# Tuning a two-helix minibinder against SigK

The starting design is a 64-residue minibinder made of two helices joined by a loop. Its target is the RNA polymerase sigma factor SigK from Corynebacterium. All structures here are modeled, and every verdict on binding is a prediction drawn from them rather than a measurement.

Target sequence: MDLSSEELLVQVATGDKRAFGELYDRLASRVMGICMQVLRNRAIAEEITQEVFVEIWRTAPMFSPERGSAQGWVLRLARSRAIDKLRSRMAALARDERTTMLEQLTRYIDVEEDAITSVEGEHLRAAVNDIGEPHRTAIMLTYFGGLTQQQLADHLGIPLGTAKTRVRDGLKKLKSALHVTNKKEAR

Starting binder: NPEDDERELFRIFDDALGRLPRFLKNFEGDIDDEDDSEEIFDRVEDLSIDFLAKILVFIERIRQ

Computed backbone of the complex, before any changes:
Amino acid sequence: MDLSSEELLVQVATGDKRAFGELYDRLASRVMGICMQVLRNRAIAEEITQEVFVEIWRTAPMFSPERGSAQGWVLRLARSRAIDKLRSRMAALARDERTTMLEQLTRYIDVEEDAITSVEGEHLRAAVNDIGEPHRTAIMLTYFGGLTQQQLADHLGIPLGTAKTRVRDGLKKLKSALHVTNKKEAR
Amino acid sequence: NPEDDERELFRIFDDALGRLPRFLKNFEGDIDDEDDSEEIFDRVEDLSIDFLAKILVFIERIRQ
Repeated sequence: MDLSSEELLVQVATGDKRAFGELYDRLASRVMGICMQVLRNRAIAEEITQEVFVEIWRTAPMFSPERGSAQGWVLRLARSRAIDKLRSRMAALARDERTTMLEQLTRYIDVEEDAITSVEGEHLRAAVNDIGEPHRTAIMLTYFGGLTQQQLADHLGIPLGTAKTRVRDGLKKLKSALHVTNKKEAR
Repeated sequence: NPEDDERELFRIFDDALGRLPRFLKNFEGDIDDEDDSEEIFDRVEDLSIDFLAKILVFIERIRQ
């Protein structure tokens, strides 16, 4: 009888190399898929896939079957490492390239309404303008700028809790504004 | 070709501008609830990451 992925991971925690090989055979393509989805670069996704399985070998004792499936645990790890790598690659970009991209995006949002081709995009543009500061800046820097909430806090010189609240309240205001706009333009 | 590059960049922008409102309109959770707040943050981060990956690919391509 074949072992479950949960049972395999428990055996990996004891140093069982055959269980590790079987776990790899079952999950490597899914791990690679997540890494490709995040990184959009095959060579880097292959690198991160290998690093994920090295880390699974090292950290298998931390897996708890009562908290979730082995696949969920593995794929969550894979996604986290892929995002870490993406953020590292973004950080390696020159600061002026990031600033220029955000300035181009801001001008794209502010250019004639005809430049935005989707109904949803026009709704977001209008909603972002309606919610005002400080929430607009929080949304722009996190969603479009890629800052984590901690990085937003550091950038603005505010406490982490304040940064989190600005993002949450900004999303709440956006959702409310989009519902009003949707009702006016629905059908 | 600079005009083709600009059109590709604007396509990436327009996609990102459309995806966030689609998610927000379909999100049924309560943003003030702690668990739902964490879910919305995770999902919005997913959308942001996808946008940034496309931007990074674009920038690296035009450098070549």

The binder's first helix lays F10, F13 and L17 against target Y108, then runs past target L124 and L178. The loop meets target K172 and K175. The second helix sets F41 beside target V167 and L171, crosses target Y143 and F144, and ends near target L93 and M101, forming salt bridges along the way.

## Step 1: S37T

With S37T, predicted affinity is higher than for the starting design. The serine, early in the second helix, only grazes target R168, whereas threonine rests against it. The extra methyl group probably suits the arginine's hydrocarbon stem. Although binder I40 loses touch with target L171, this design becomes the current lead.

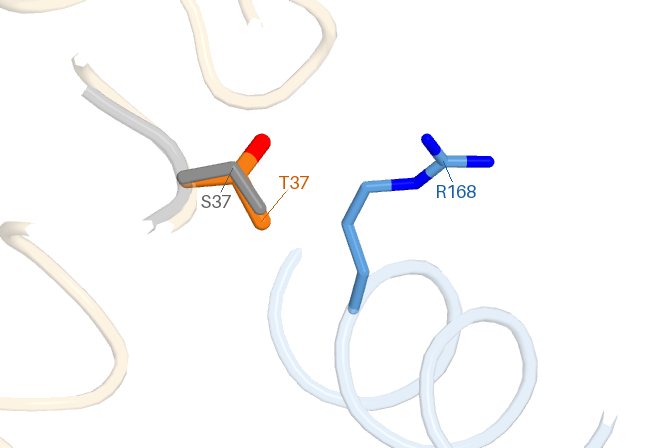
S37T beside target R168, with the old side chain in gray, the new one in orange and the target in blue. Each close-up shows one of several predicted models, with close polar atoms joined by dashes; the text follows the consensus of the predictions, so the two can differ.

## Step 2: D14L, A16I and R63N

This combination is predicted to bind far more weakly than the current lead, and is dropped. L14 trades a hydrogen bond to the backbone of target S118 for contact with Y108 and I116. I16 meets target F144 but gives up a backbone hydrogen bond to Y143, and N63 loses the salt bridge to target E97. The new nonpolar contacts seem not to repay the polar losses, though no single substitution can be blamed.

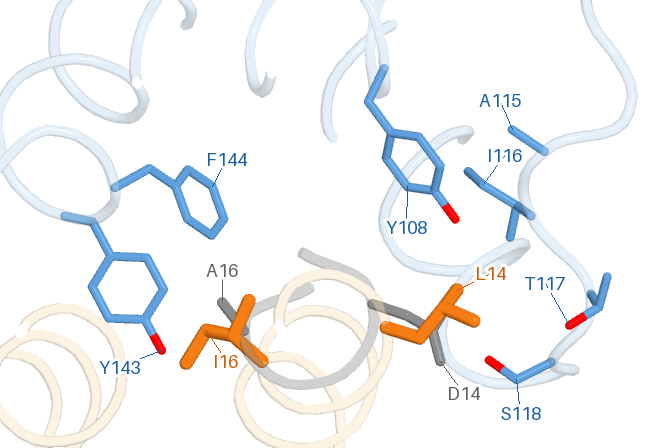
D14L and A16I with target Y108, I116, S118, Y143 and F144.

## Step 3: I59W

Predicted affinity is essentially unchanged by I59W. Near the end of the second helix, isoleucine touches target L93 and M101, while tryptophan keeps only L93. The added bulk seems to buy nothing, so I59 stays.

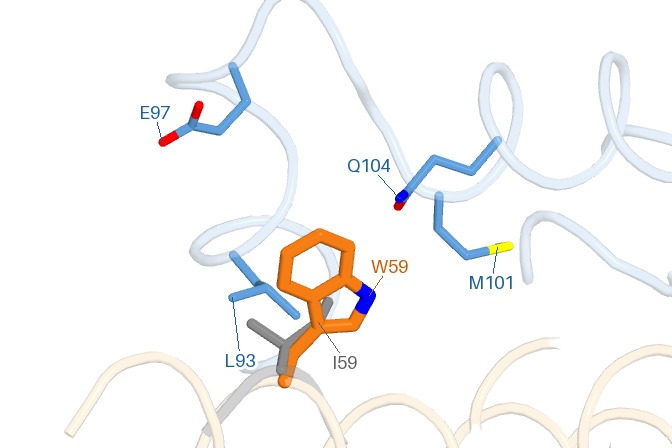
I59W among target L93, E97, M101 and Q104.

## Step 4: I55V

The I55V variant is predicted to bind about as tightly as the current lead. Valine is a carbon smaller but still reaches target M101, which may be all this position needs. It is not carried forward.

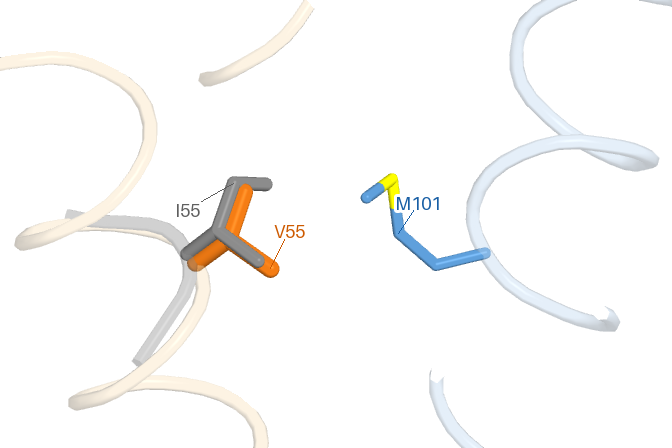
I55V next to target M101.

## Step 5: E38Q

E38Q leaves predicted affinity about where it was, and is set aside. Neither glutamate nor glutamine holds a lasting contact with the target from this spot on the second helix, so the charge probably matters little.

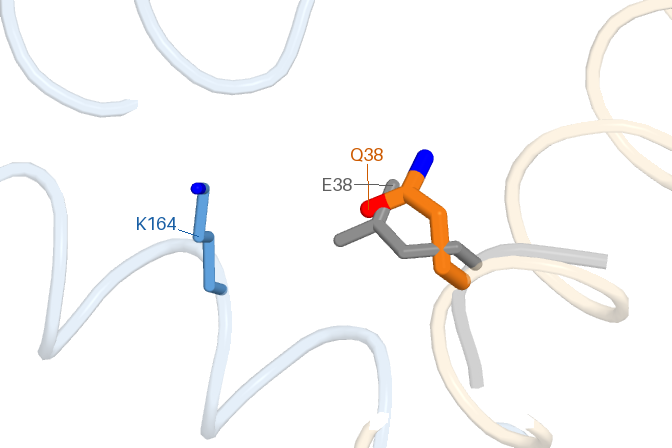
E38Q shown with target K164.

## Step 6: E60S

Predicted affinity holds steady with E60S. The glutamate forms a salt bridge with target R89, which the short serine hardly reaches. That pairing appears dispensable, perhaps because water competes well for both charges. The current lead keeps E60.

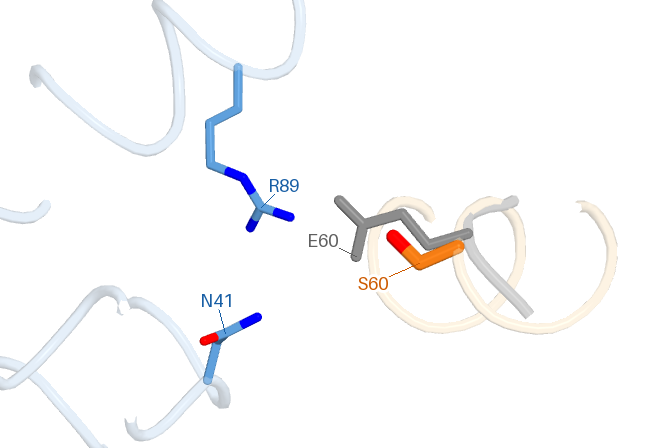
E60S with target N41 and R89.

## Step 7: T37N, F41L and I49V

Together these make no real difference to predicted affinity, and none is kept. N37 still leans on target R168, and V49 adds target V38 to its contacts with I83 and L86. L41 only skims the patch of target Q149, V167 and L171 that phenylalanine covers. Each change may be harmless, or gains and losses may cancel.

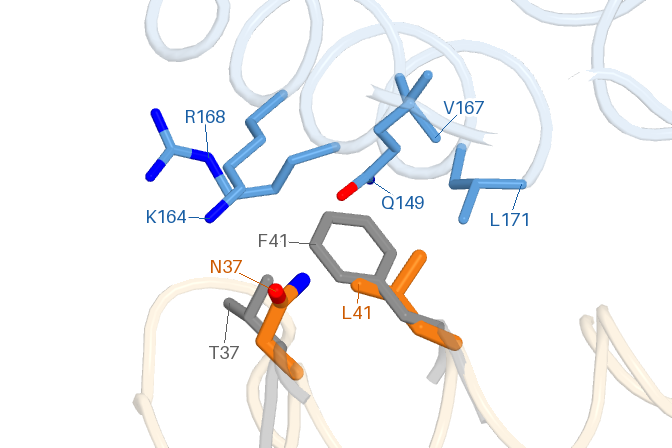
F41L and T37N near target Q149, V167, R168 and L171.

## Step 8: D14A, R19F and D46E

Predicted affinity is much lower for this trio, so it is discarded. A14 loses the aspartate's hold on target T117 and the S118 backbone, and E46 fails to keep the salt bridge with target R79. F19, like the arginine before it, only brushes target Y143. Replacing D14 is the thread shared with step 2, which is suggestive but not proof.

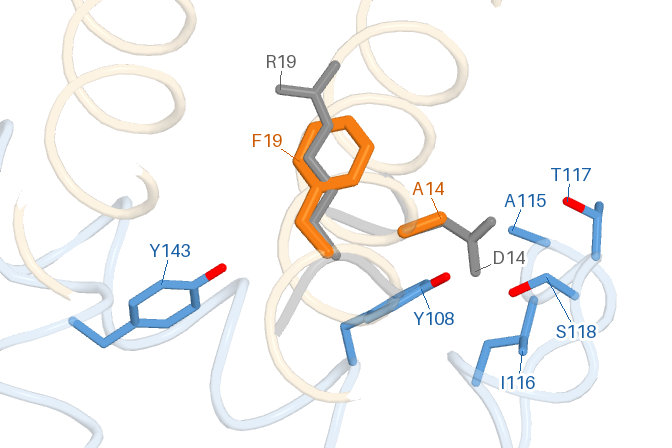
D14A and R19F with target Y108, T117, S118 and Y143.

## Step 9: L47I

With L47I alone, the design is predicted to bind far more weakly. Leucine sits against target Y143, while isoleucine makes no stable target contact. Elsewhere, binder L20 parts from target L124, and binder L24 loses its backbone hydrogen bond to target K175. The two side chains are isomers, so shape is the likely issue: branching nearer the backbone may spoil the fit and unsettle the neighboring helix. L47 stays.

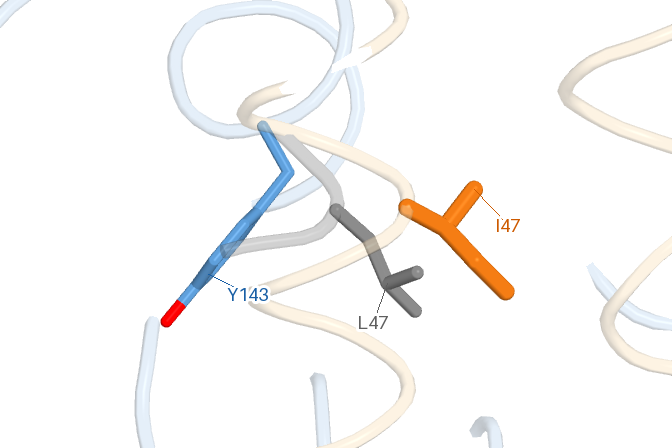
L47I beside target Y143.

## Step 10: D14P, F41M and L47I

Here predicted affinity is far lower, and the current lead stands. P14 and I47 both lose their target contacts, while M41 keeps target R168 and L171 but not Q149 or V167. Proline can also disrupt a helix, but L47I is damaging enough alone that the cost of the other two is unclear.

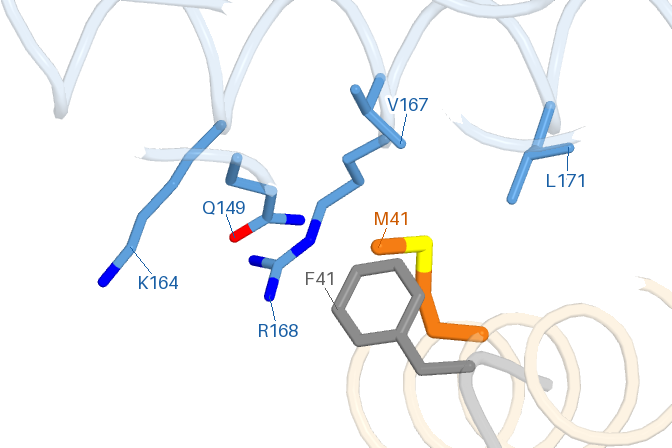
F41M with target Q149, V167, R168 and L171.

## Step 11: F41R

The F41R variant is predicted to bind much more weakly and is rejected. Phenylalanine nestles among target Q149, V167, R168 and L171, whereas arginine merely grazes Q149. Leucine's loose fit is tolerated in step 7, so the likelier problem is a positive charge facing a greasy patch beside target R168.

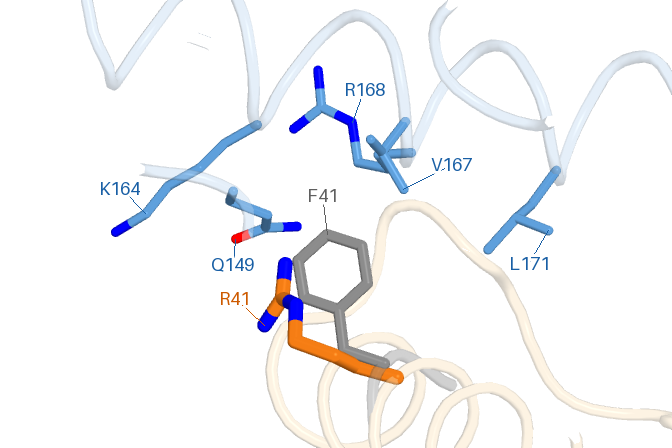
F41R with target Q149, K164, V167, R168 and L171.

## Step 12: I49L

I49L gives about the same predicted affinity. Leucine keeps the contacts with target I83 and L86 and also reaches R87. Taken with the valine in step 7, this suggests a site that accepts several aliphatic shapes. The current lead retains I49.

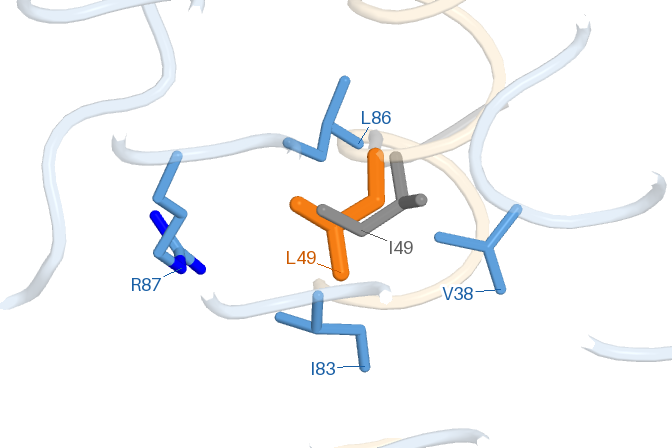
I49L among target V38, I83, L86 and R87.

## Step 13: P21A

With P21A, the binder is predicted to bind more tightly. Alanine touches the same target residues as proline: E120, L124 and L178. Elsewhere on the first helix, D14 gains a hydrogen bond to target S118, and L24 and K25 settle against target K175 and L178, respectively. Alanine restores a backbone NH, which may let the helix sit more regularly. It joins S37T in the current lead.

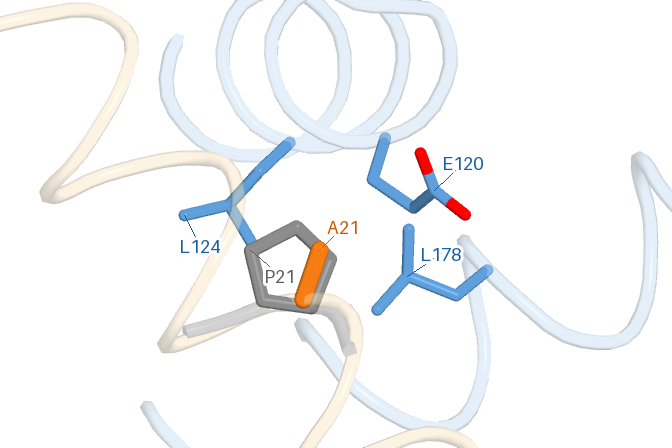
P21A with target E120, L124 and L178.

## Step 14: F10W, L17S and G18A

Predicted affinity is higher with these three, and all enter the current lead. Where F10 meets only target Y108, W10 also spreads over R107, V111 and I116, and hydrogen bonds to Q104. S17 gives up leucine's contacts with target G121 and F144, but keeps L124 and hydrogen bonds to Y108. A18 rests on target E120, which also gains a salt bridge from binder K25. A broader ring, new hydrogen bonds and a helix-friendly alanine could each contribute.

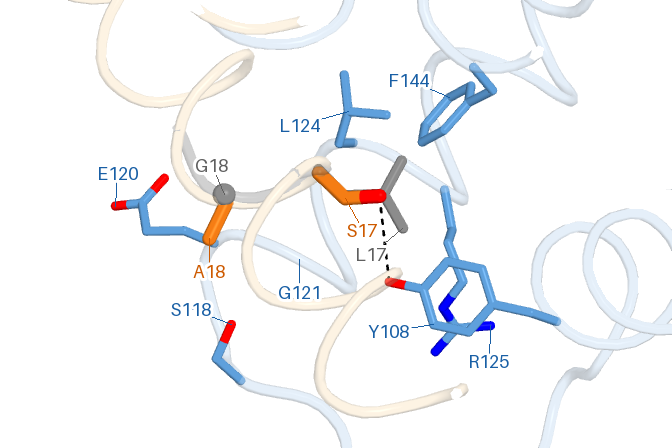
L17S and G18A with target Y108, E120, G121, L124 and F144.

## Step 15: S17I, L24E and I59K

This set is predicted to bind far more weakly and is dropped. The binder shifts on the target. I17 reaches target F144 but loses the hydrogen bond to Y108. E24 leaves target L174, K175 and L178 for L171, and K59 loses target L93 and scarcely reaches M101. Placing charges at two largely nonpolar sites is a plausible cause, though the effects cannot be separated.

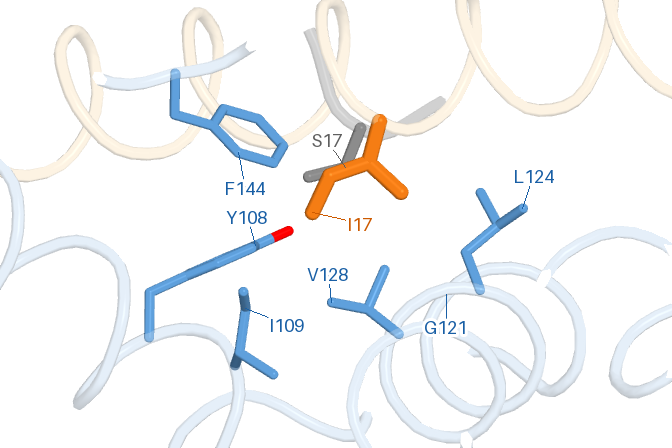
S17I with target Y108, L124 and F144.

## Step 16: D14N, A16V and F51I

Much lower predicted affinity follows these substitutions, so none is adopted. N14 keeps a hydrogen bond to target S118 but loses those to Y108 and the S118 backbone. V16 preserves alanine's contacts with target Y143, and I51 touches target Y143 as well as F144. Binder L24 also loses its backbone bond to target K175. Suspicion again falls on position 14, although adding two beta-branched residues to helices could matter too.

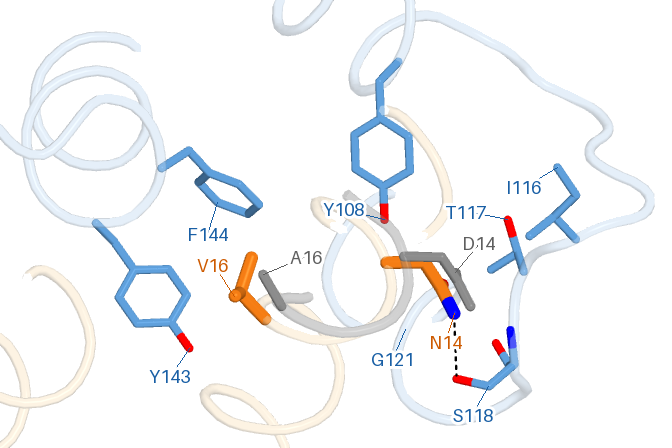
D14N and A16V with target Y108, T117, S118, Y143 and F144.

## Step 17: D46S

Predicted affinity is little changed by D46S, which is not kept. Serine replaces the salt bridge to target R79 with a hydrogen bond, apparently an adequate stand-in.

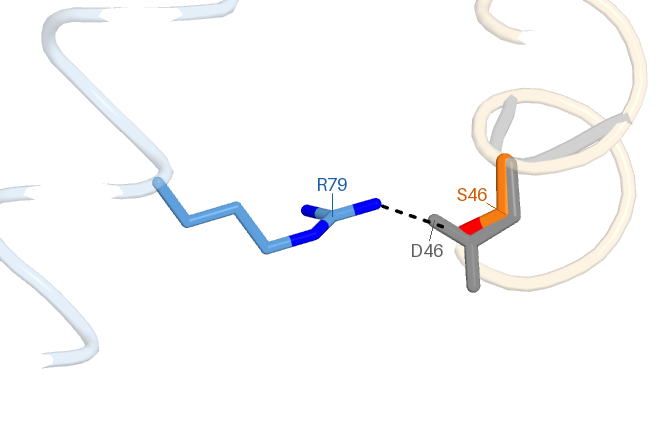
D46S beside target R79.

## What SigK wants from a binder

The best design is the one from step 14, carrying F10W, L17S, G18A, P21A and S37T. It is predicted to bind far more tightly than the start, and its interface is modeled with confidence.

Final binder: NPEDDERELWRIFDDASARLARFLKNFEGDIDDEDDTEEIFDRVEDLSIDFLAKILVFIERIRQ

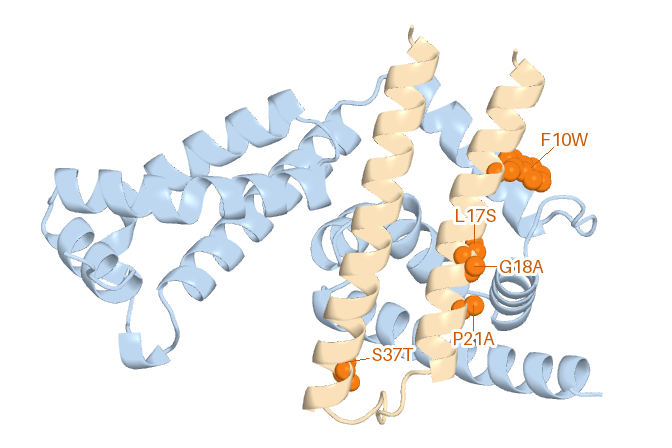
The final complex, with the target in pale blue, the binder in pale orange and side chains that differ from the start as orange spheres.

On the binder's second helix, the predictions favor leucine at 47 against target Y143, a hydrophobic residue such as phenylalanine at 41 near target V167 and L171, and threonine over serine at 37. On the first helix, they favor alanine over proline at 21, and W10, S17 and A18 as a group. They also point to keeping D14 for its hydrogen bonds around target S118, and L24 for the patch at target L174 and L178, although both are only ever changed alongside other residues.

Binder positions 49, 55 and 59 tolerate the other hydrophobic side chains tried, and the charges at 38, 46 and 60 each look optional. The clearest things to avoid, by these predictions, are isoleucine at 47 and arginine at 41, with more tentative warnings against replacing D14 or putting charges at 24 and 59.